Substitutions in an antibody Fv directed at a bacterial T9SS sorting domain

An asparagine at the end of a strand, flanked by leucine and alanine, formed the polar centre of an otherwise largely hydrophobic stretch of the target, a bacterial T9SS type A sorting domain-containing protein. An antibody Fv was modelled against this site. All structures and changes in binding described here were computational predictions, and none was measured.

Target sequence, possibly one domain of the protein: MKRLESYHLSQNYPNPFNPCTEISYHLPKPSFVTLKVYDVLGREMMTLVNEKKPAGTYKINLNALGLESGIYFYQLKTEDFTEKKKMILLK

Starting Fv: VH: EVQLQQSGTVLARPGASVKMSCEASGYSATTNQIHWVKQRPGQGLEWIGAINRNSGKPSYIQKFKGKAKLTAVTSTTSVYMELSSLTNEDSAVYYCTLFFYIDQGFYWGQGTLVTVSA VL: EIVLTQSPVTLSVTPGDSVSLSCRASRDISKNLHWFQQTSHESPRLLIKYANKLESGIPSRFSGSGSGTDFTLSINSVETEDFGMYFCQQYQELPVTFGGGTKLEIK

Here is the predicted structure of the unmutated complex.
Amino acid sequence: MKRLESYHLSQNYPNPFNPCTEISYHLPKPSFVTLKVYDVLGREMMTLVNEKKPAGTYKINLNALGLESGIYFYQLKTEDFTEKKKMILLK
Amino acid sequence: EVQLQQSGTVLARPGASVKMSCEASGYSATTNQIHWVKQRPGQGLEWIGAINRNSGKPSYIQKFKGKAKLTAVTSTTSVYMELSSLTNEDSAVYYCTLFFYIDQGFYWGQGTLVTVSA
Amino acid sequence: EIVLTQSPVTLSVTPGDSVSLSCRASRDISKNLHWFQQTSHESPRLLIKYANKLESGIPSRFSGSGSGTDFTLSINSVETEDFGMYFCQQYQELPVTFGGGTKLEIK
Repeated sequence: MKRLESYHLSQNYPNPFNPCTEISYHLPKPSFVTLKVYDVLGREMMTLVNEKKPAGTYKINLNALGLESGIYFYQLKTEDFTEKKKMILLK
Repeated sequence: EVQLQQSGTVLARPGASVKMSCEASGYSATTNQIHWVKQRPGQGLEWIGAINRNSGKPSYIQKFKGKAKLTAVTSTTSVYMELSSLTNEDSAVYYCTLFFYIDQGFYWGQGTLVTVSA
Repeated sequence: EIVLTQSPVTLSVTPGDSVSLSCRASRDISKNLHWFQQTSHESPRLLIKYANKLESGIPSRFSGSGSGTDFTLSINSVETEDFGMYFCQQYQELPVTFGGGTKLEIK
């Protein structure tokens, strides 16, 4: 049954985006979640989620107001899962 | 519940400087920006600038470069705006407003009235 | 910077009337537009986010529509508490800009 329930981090949509995009993720069990955005130099740009959440599927509507065009990375992290994906802000 | 508390009314003389505060509370540990807006009596809303509370990096509309200075104190939730070389044109209500990247809403403080008179 | 033009400047109505307020952007801002209400001597109050999303706690008689450059705020059956100023705001890019406002007043 472990194969039927797993953590998931979606690719953002739209991508490229300006300045809004949607990120979805799934928690198979209650988890303390961080979702953070980094630039290409690994500098932390923002924290989008930093709290305990019940099991379920979540959607985040991100508005990157004030960020410059470029490549960014968003990372979902829990006790049991870490995943990073690339997103492209194109103004 | 998000709350923004701004410092009290300022009476100032021409040529002086004023520093006002904005303290945000009641929100999660997500990254946010504090934006500042000017409103003169009977007039519209004019954006001054914004500051990322975490990085302390400000941005300004050209008109307010050199007039306004935004700073953040990393150990608190407070952000400050200093207006320099005050003139009668600076008499206005100044709002701070909190912007979250994921909520996209703007949550406004109660405003700080600045009156400049001889 | 992106200029927002609101019309009409003043709208005089009787309670119970339905009205529409216009906001036109000088460039495509997708749906990155908010609508605010400002009653006498108070802070602006967020009504509509992202062109058409009703903010929590706002009466359902308010609605928003539009995308790109043309946006509308609609009030179905105006109530006495609705009189005041209405502003649109774009947040597509910095600097954030506001429309000049529409005054909704009692006839």

Residues were numbered sequentially along each chain. In the starting design, heavy-chain Phe99, Tyr101 and Gln104 and light-chain Tyr91 surrounded that asparagine, target Asn63. Heavy-chain CDR-H1 lay along target Met46 to Leu48, while the light chain reached target Asn18, Pro19, Leu65 and Gly66. Each mutant was made from, and compared with, the current lead, the best design up to that point.

Heavy-chain F99A+F106L, in CDR-H3, scored far below the starting design in the model. Phe99 had packed against target Asn63 and Leu65, whereas Phe106 had only grazed Leu65. The mutant could not be placed with confidence. Removal of the Phe99 ring was the likelier cause, although the substitutions were not separated.

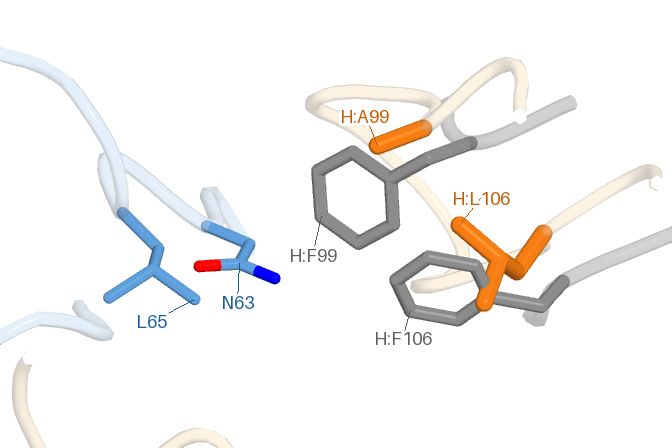
Heavy-chain F99A+F106L beside target Asn63 and Leu65, with old side chains in gray, new ones in orange and target residues in blue. Each close-up shows one of several predicted models, with close polar atoms joined by dashes; some don't hold up in repeat predictions, and the text doesn't count them.

Predicted affinity increased with heavy-chain A29N+T30V and light-chain Y91I, and this mutant became the current lead. In CDR-H1, Asn29 gained a backbone hydrogen bond to target Asn50. Val30, with a methyl in place of the threonine hydroxyl, packed against target Val49 as well as Leu48. In CDR-L3, Ile91 exchanged the tyrosine's packing on target Asn63 for a backbone hydrogen bond. Together these apparently outweighed the loss of a bond from heavy-chain Gln104 to target Asn61 and of light-chain Asn32 packing on target Pro19.

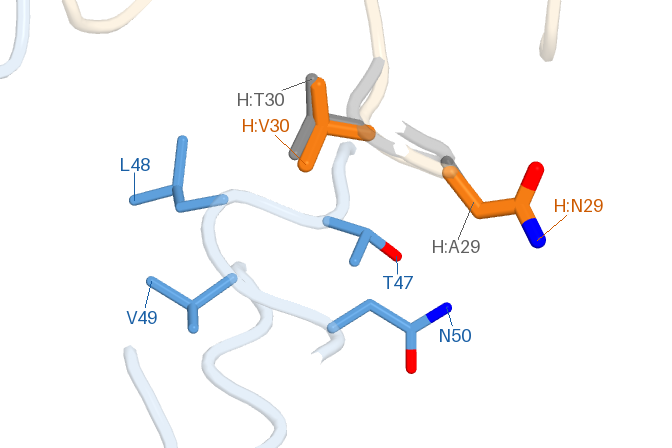
Heavy-chain A29N+T30V beside target Thr47, Leu48, Val49 and Asn50.

Heavy-chain V30T with light-chain N32R gave a poorer predicted binder. Arg32, in CDR-L1, bonded to the backbone of target Asn18 and packed on Pro19 and Cys20, and CDR-H3 also gained contacts. However, Thr30 no longer packed on target Val49, and heavy-chain Asn29 lost its bond to target Asn50. This suggested that a nonpolar residue suited position 30, though a cost from the arginine could not be excluded.

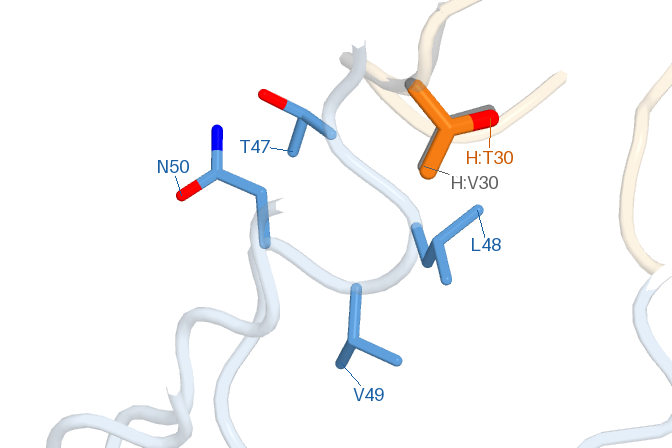
Heavy-chain V30T beside target Thr47 to Asn50.

Heavy-chain T31S+I102V scored above the current lead in the model and replaced it. Each substitution removed one methyl group. Ser31 kept the packing on target Met46 and the hydrogen bonds to the Thr47 backbone, while Val102, in CDR-H3, still rested on target Leu48 and Ile60. The unchanged contacts did not explain the gain.

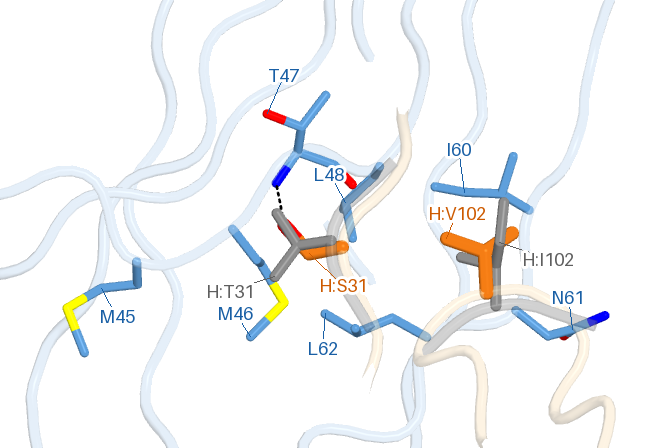
Heavy-chain T31S+I102V with target Met46, Thr47, Leu48 and Ile60.

With heavy-chain S55N+Y101N, predicted affinity decreased. Position 55, in CDR-H2, made no lasting contact before or after. Asn101 preserved the tyrosine's packing on target Met46 and its backbone pairing with Asn63, and added a bond to that backbone. A small amide may nonetheless have covered the methionine less well than an aromatic ring.

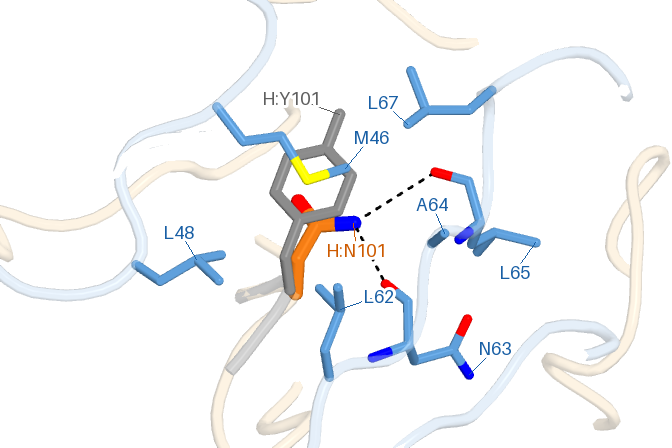
Heavy-chain Y101N among target Met46, Leu62, Asn63 and Ala64.

Heavy-chain Y101N+Q104G was far less likely to bind, by the model, and yielded no reliable complex. Since Asn101 had been accommodated in the preceding mutant, the further decline pointed to Gly104. Glycine removed a side chain that had packed on target Asn63 and may also have loosened CDR-H3.

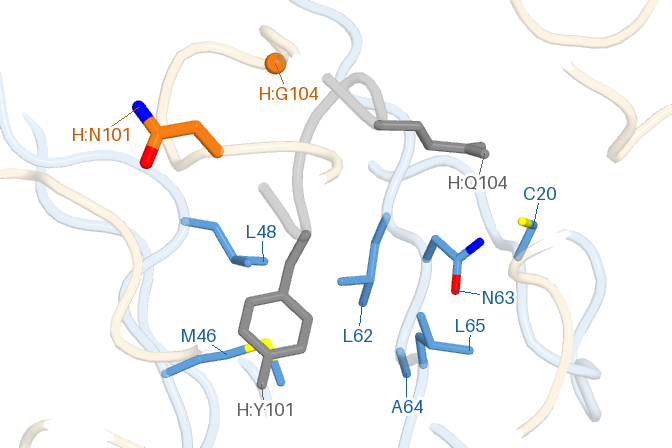
Heavy-chain Y101N+Q104G, laid onto the earlier design's pose, near target Met46 and Asn63.

Combining heavy-chain Y101D with light-chain N32R+V96Y sharply decreased predicted affinity, and the binding mode became uncertain. Aspartate would have put a charge where the tyrosine had lain against target Met46. Both light-chain substitutions added bulk at positions of only marginal contact, Asn32 near target Pro19 and Val96 near target Leu65. Any of the three could have contributed.

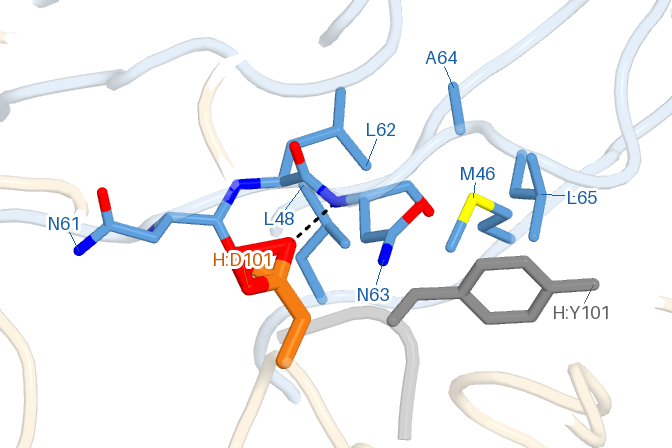
Heavy-chain Y101D with target Met46, Leu62, Asn63 and Ala64.

Light-chain Y50E+V96E produced a better predicted binder and was carried forward as the current lead. In CDR-L2, Tyr50 had merely brushed target Cys20, whereas Glu50 hydrogen-bonded to target Asn61, whose amide was a natural donor for a carboxylate. Heavy-chain Asp103 also gained a bond to the Asn61 backbone, and heavy-chain Tyr101 packed on target Ala64. Glu96, like the valine, scarcely reached target Leu65, so Glu50 offered the more plausible, though unproven, explanation.

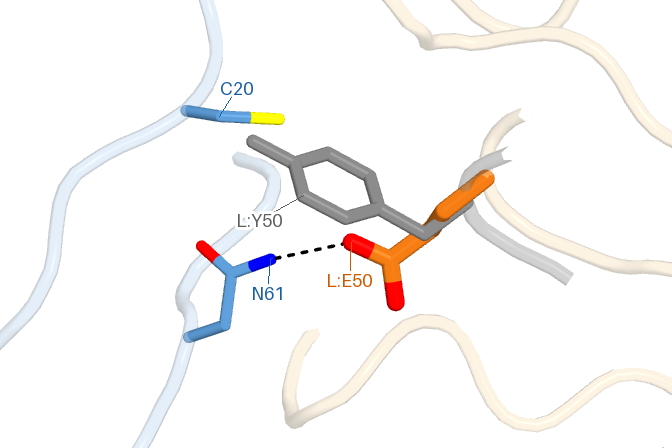
Light-chain Y50E beside target Cys20 and Asn61.

Heavy-chain H35F+D103L with light-chain E50Q scored far below this lead in the model. Phe35 packed on target Leu65, which the histidine had hardly touched. But neither Leu103 nor Gln50 stayed in contact with the target, so their predecessors' hydrogen bonds to Asn61 disappeared, and heavy-chain Tyr101 left target Ala64. The added hydrophobic contact apparently could not compensate for that polar network.

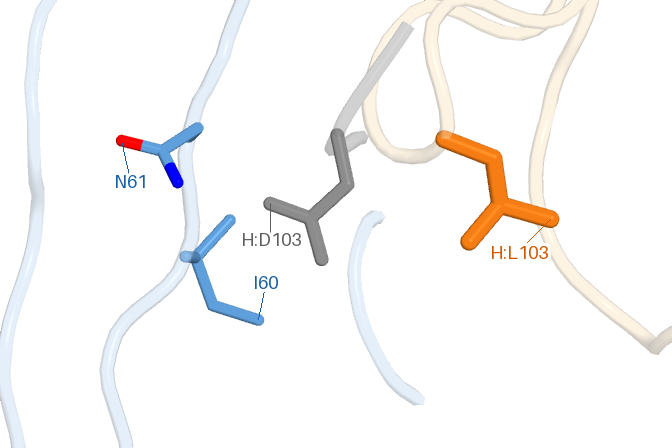
Heavy-chain D103L beside target Ile60 and Asn61.

A much poorer predicted binder, with no dependable pose, resulted from heavy-chain N29L+Y101I and light-chain L94W. Asn29 had by then been only peripheral, but Tyr101 had covered target Met46 and Ala64, and Leu94, in CDR-L3, had lain on target Leu65 and Gly66. Loss of the ring, or crowding of that loop by tryptophan, may have been responsible.

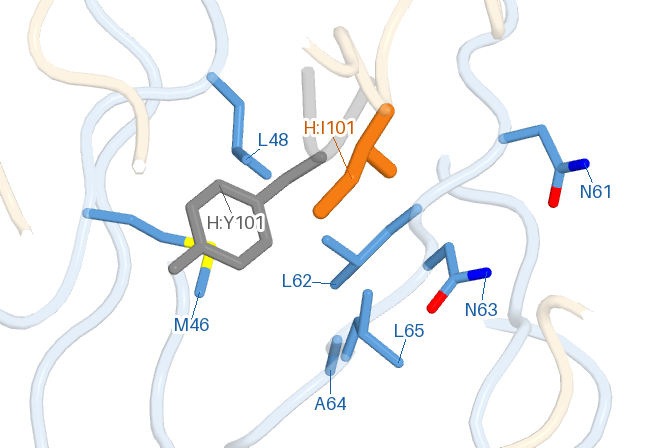
Heavy-chain Y101I, laid onto the earlier design's pose, with target Met46, Asn63 and Ala64.

Predicted affinity fell steeply for heavy-chain Q33G+V102T, and the model found no convincing placement. Glycine removed the CDR-H1 side chain that had bonded to the backbone of target Leu65. Threonine resembled valine in shape but would have brought a hydroxyl against the nonpolar target Leu48 and Ile60.

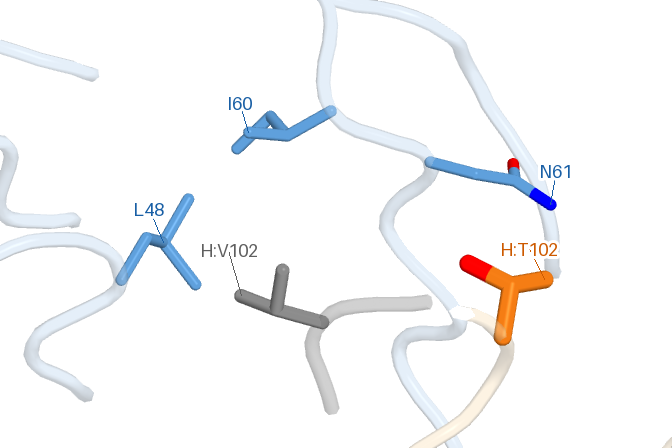
Heavy-chain V102T, laid onto the earlier design's pose, near target Leu48, Ile60 and Asn61.

By the model, heavy-chain N29P+V30T+Y101Q was much less likely to bind. Pro29 packed on target Asn50, but Thr30 contacted target Leu48 instead of Val49, and heavy-chain Ser31 lost a bond to the target Thr47 backbone. Gln101 kept target Met46, traded Ala64 for packing on Asn63 and bonded to the Leu65 backbone. Again, an extra hydrogen bond at position 101 did not secure an improvement.

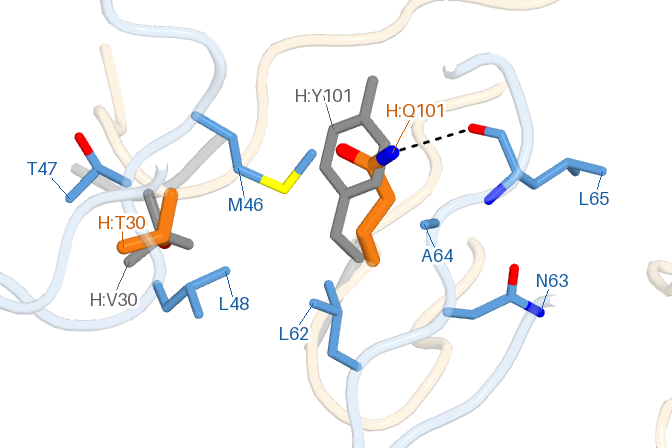
Heavy-chain V30T+Y101Q with target Met46, Leu48, Asn63, Ala64 and Leu65.

Heavy-chain H35F with light-chain E50K+L94N also greatly decreased predicted affinity. Lys50, unable to accept a hydrogen bond with its side chain, lost target Asn61. The polar Asn94 only skimmed target Leu65 and Gly66, and Phe35 made no stable contact. Although light-chain Glu96 now packed on target Leu65, heavy-chain Gln33 and Asp103 each lost a bond to the target backbone, suggesting loosening on both sides of Asn63.

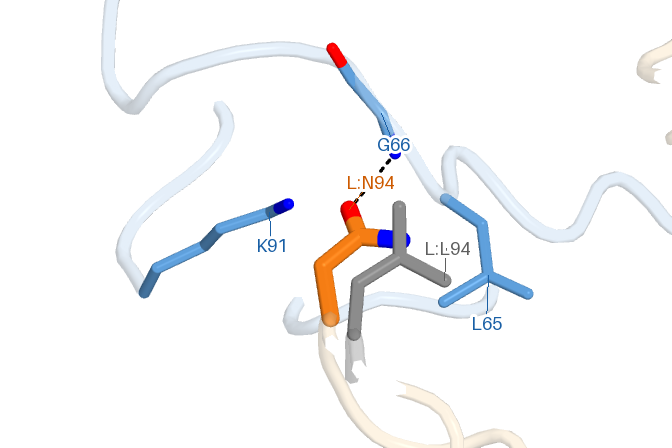
Light-chain L94N beside target Leu65, Gly66 and Lys91.

The model scored heavy-chain S31Y+Y101I+Q104P far below the current lead. Tyr31 retained its backbone pairing with target Thr47 but lost the additional bond made by the serine. Ile101 packed on target Met46 and Leu62 rather than Met46 and Ala64, Pro104 packed on target Asn61 and Asn63, and light-chain Gln92 came off target Pro19. These modest shifts only partly explained so large a decline, and proline may also have strained the loop.

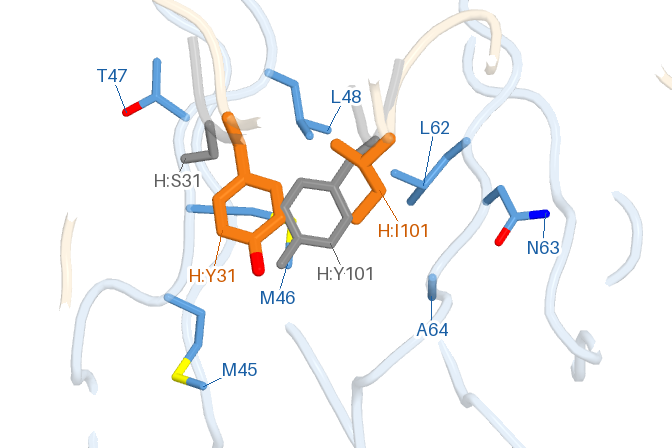
Heavy-chain S31Y+Y101I with target Met46, Thr47, Leu62 and Ala64.

Light-chain K53A+L94F was a far poorer predicted binder and lacked a well-defined pose. Lys53, in CDR-L2, had made only glancing contact with target Asn61, so suspicion fell mainly on position 94. A rigid ring may have fitted target Leu65 and Gly66 less well than leucine, despite being hydrophobic.

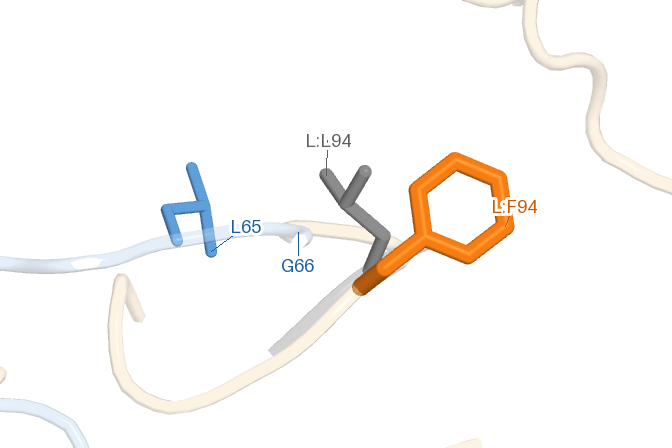
Light-chain L94F, laid onto the earlier design's pose, beside target Leu65 and Gly66.

Heavy-chain S31N+F99A together with light-chain N32W made binding much less likely, by the model, and left the complex unresolved. Alanine again removed the ring that had packed on target Asn63 and Leu65. The larger residues at position 31, beside target Thr47, and position 32, beside target Pro19, may have added to the cost.

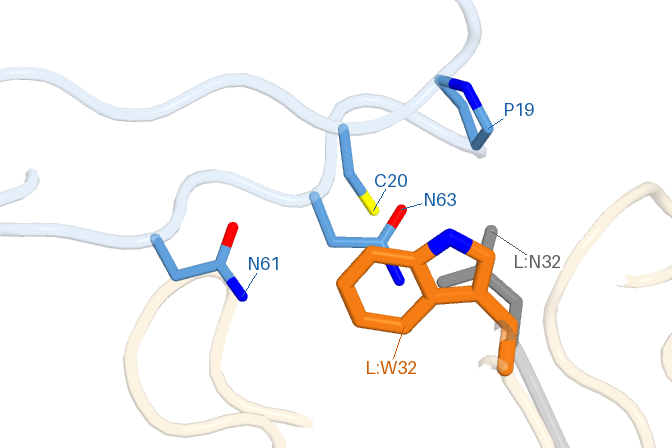
Light-chain N32W near target Pro19, Cys20, Asn61 and Asn63.

For heavy-chain N29S+F99R+Y101I, predicted affinity decreased greatly. Ser29 bonded to target Asn50, but Arg99 made no sustained contact and Ile101 lost target Ala64. Heavy-chain Gln33 and Val102 lost target Leu65 and Ile60, respectively, while Gln104 switched from packing on target Asn63 to hydrogen bonding. A charged, flexible side chain seemed a poor substitute for the phenylalanine ring.

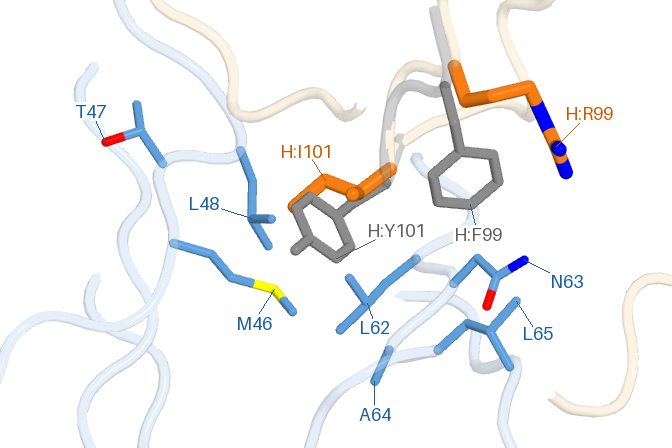
Heavy-chain F99R+Y101I with target Met46, Asn63, Ala64 and Leu65.

The best design overall thus carried heavy-chain A29N+T30V+T31S+I102V and light-chain Y50E+Y91I+V96E. It was a far better predicted binder than the starting Fv, and its interface was modelled with confidence.

Final Fv: VH: EVQLQQSGTVLARPGASVKMSCEASGYSNVSNQIHWVKQRPGQGLEWIGAINRNSGKPSYIQKFKGKAKLTAVTSTTSVYMELSSLTNEDSAVYYCTLFFYVDQGFYWGQGTLVTVSA VL: EIVLTQSPVTLSVTPGDSVSLSCRASRDISKNLHWFQQTSHESPRLLIKEANKLESGIPSRFSGSGSGTDFTLSINSVETEDFGMYFCQQIQELPETFGGGTKLEIK

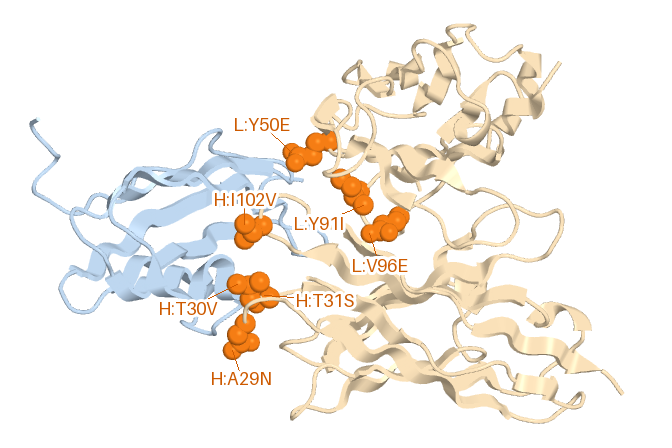
The whole final complex, with the target in pale blue, the binder in pale orange and side chains that differ from the start as orange spheres.

Because substitutions were always made in groups, the preferences at individual positions remained inferences. Around target Asn63, the predictions favored aromatic heavy-chain Phe99 and Tyr101, which also covered target Leu65, Met46 and Ala64, supported by heavy-chain Gln104 and light-chain Ile91. They favored aliphatic residues on the nonpolar patches: heavy-chain Val30 on target Val49, heavy-chain Val102 on target Leu48 and Ile60, and light-chain Leu94 on target Leu65 and Gly66. Polar residues were preferred where they had a specific partner, with a small hydroxyl at heavy-chain position 31 for the target Thr47 backbone, heavy-chain Gln33 for the target Leu65 backbone, and acidic heavy-chain Asp103 and light-chain Glu50 at target Asn61. The changes to avoid, on these predictions, were removing either central aromatic ring, disrupting the bonds to target Asn61, putting polar groups on the aliphatic patches, and adding bulk at heavy-chain position 31 or light-chain positions 32 and 94.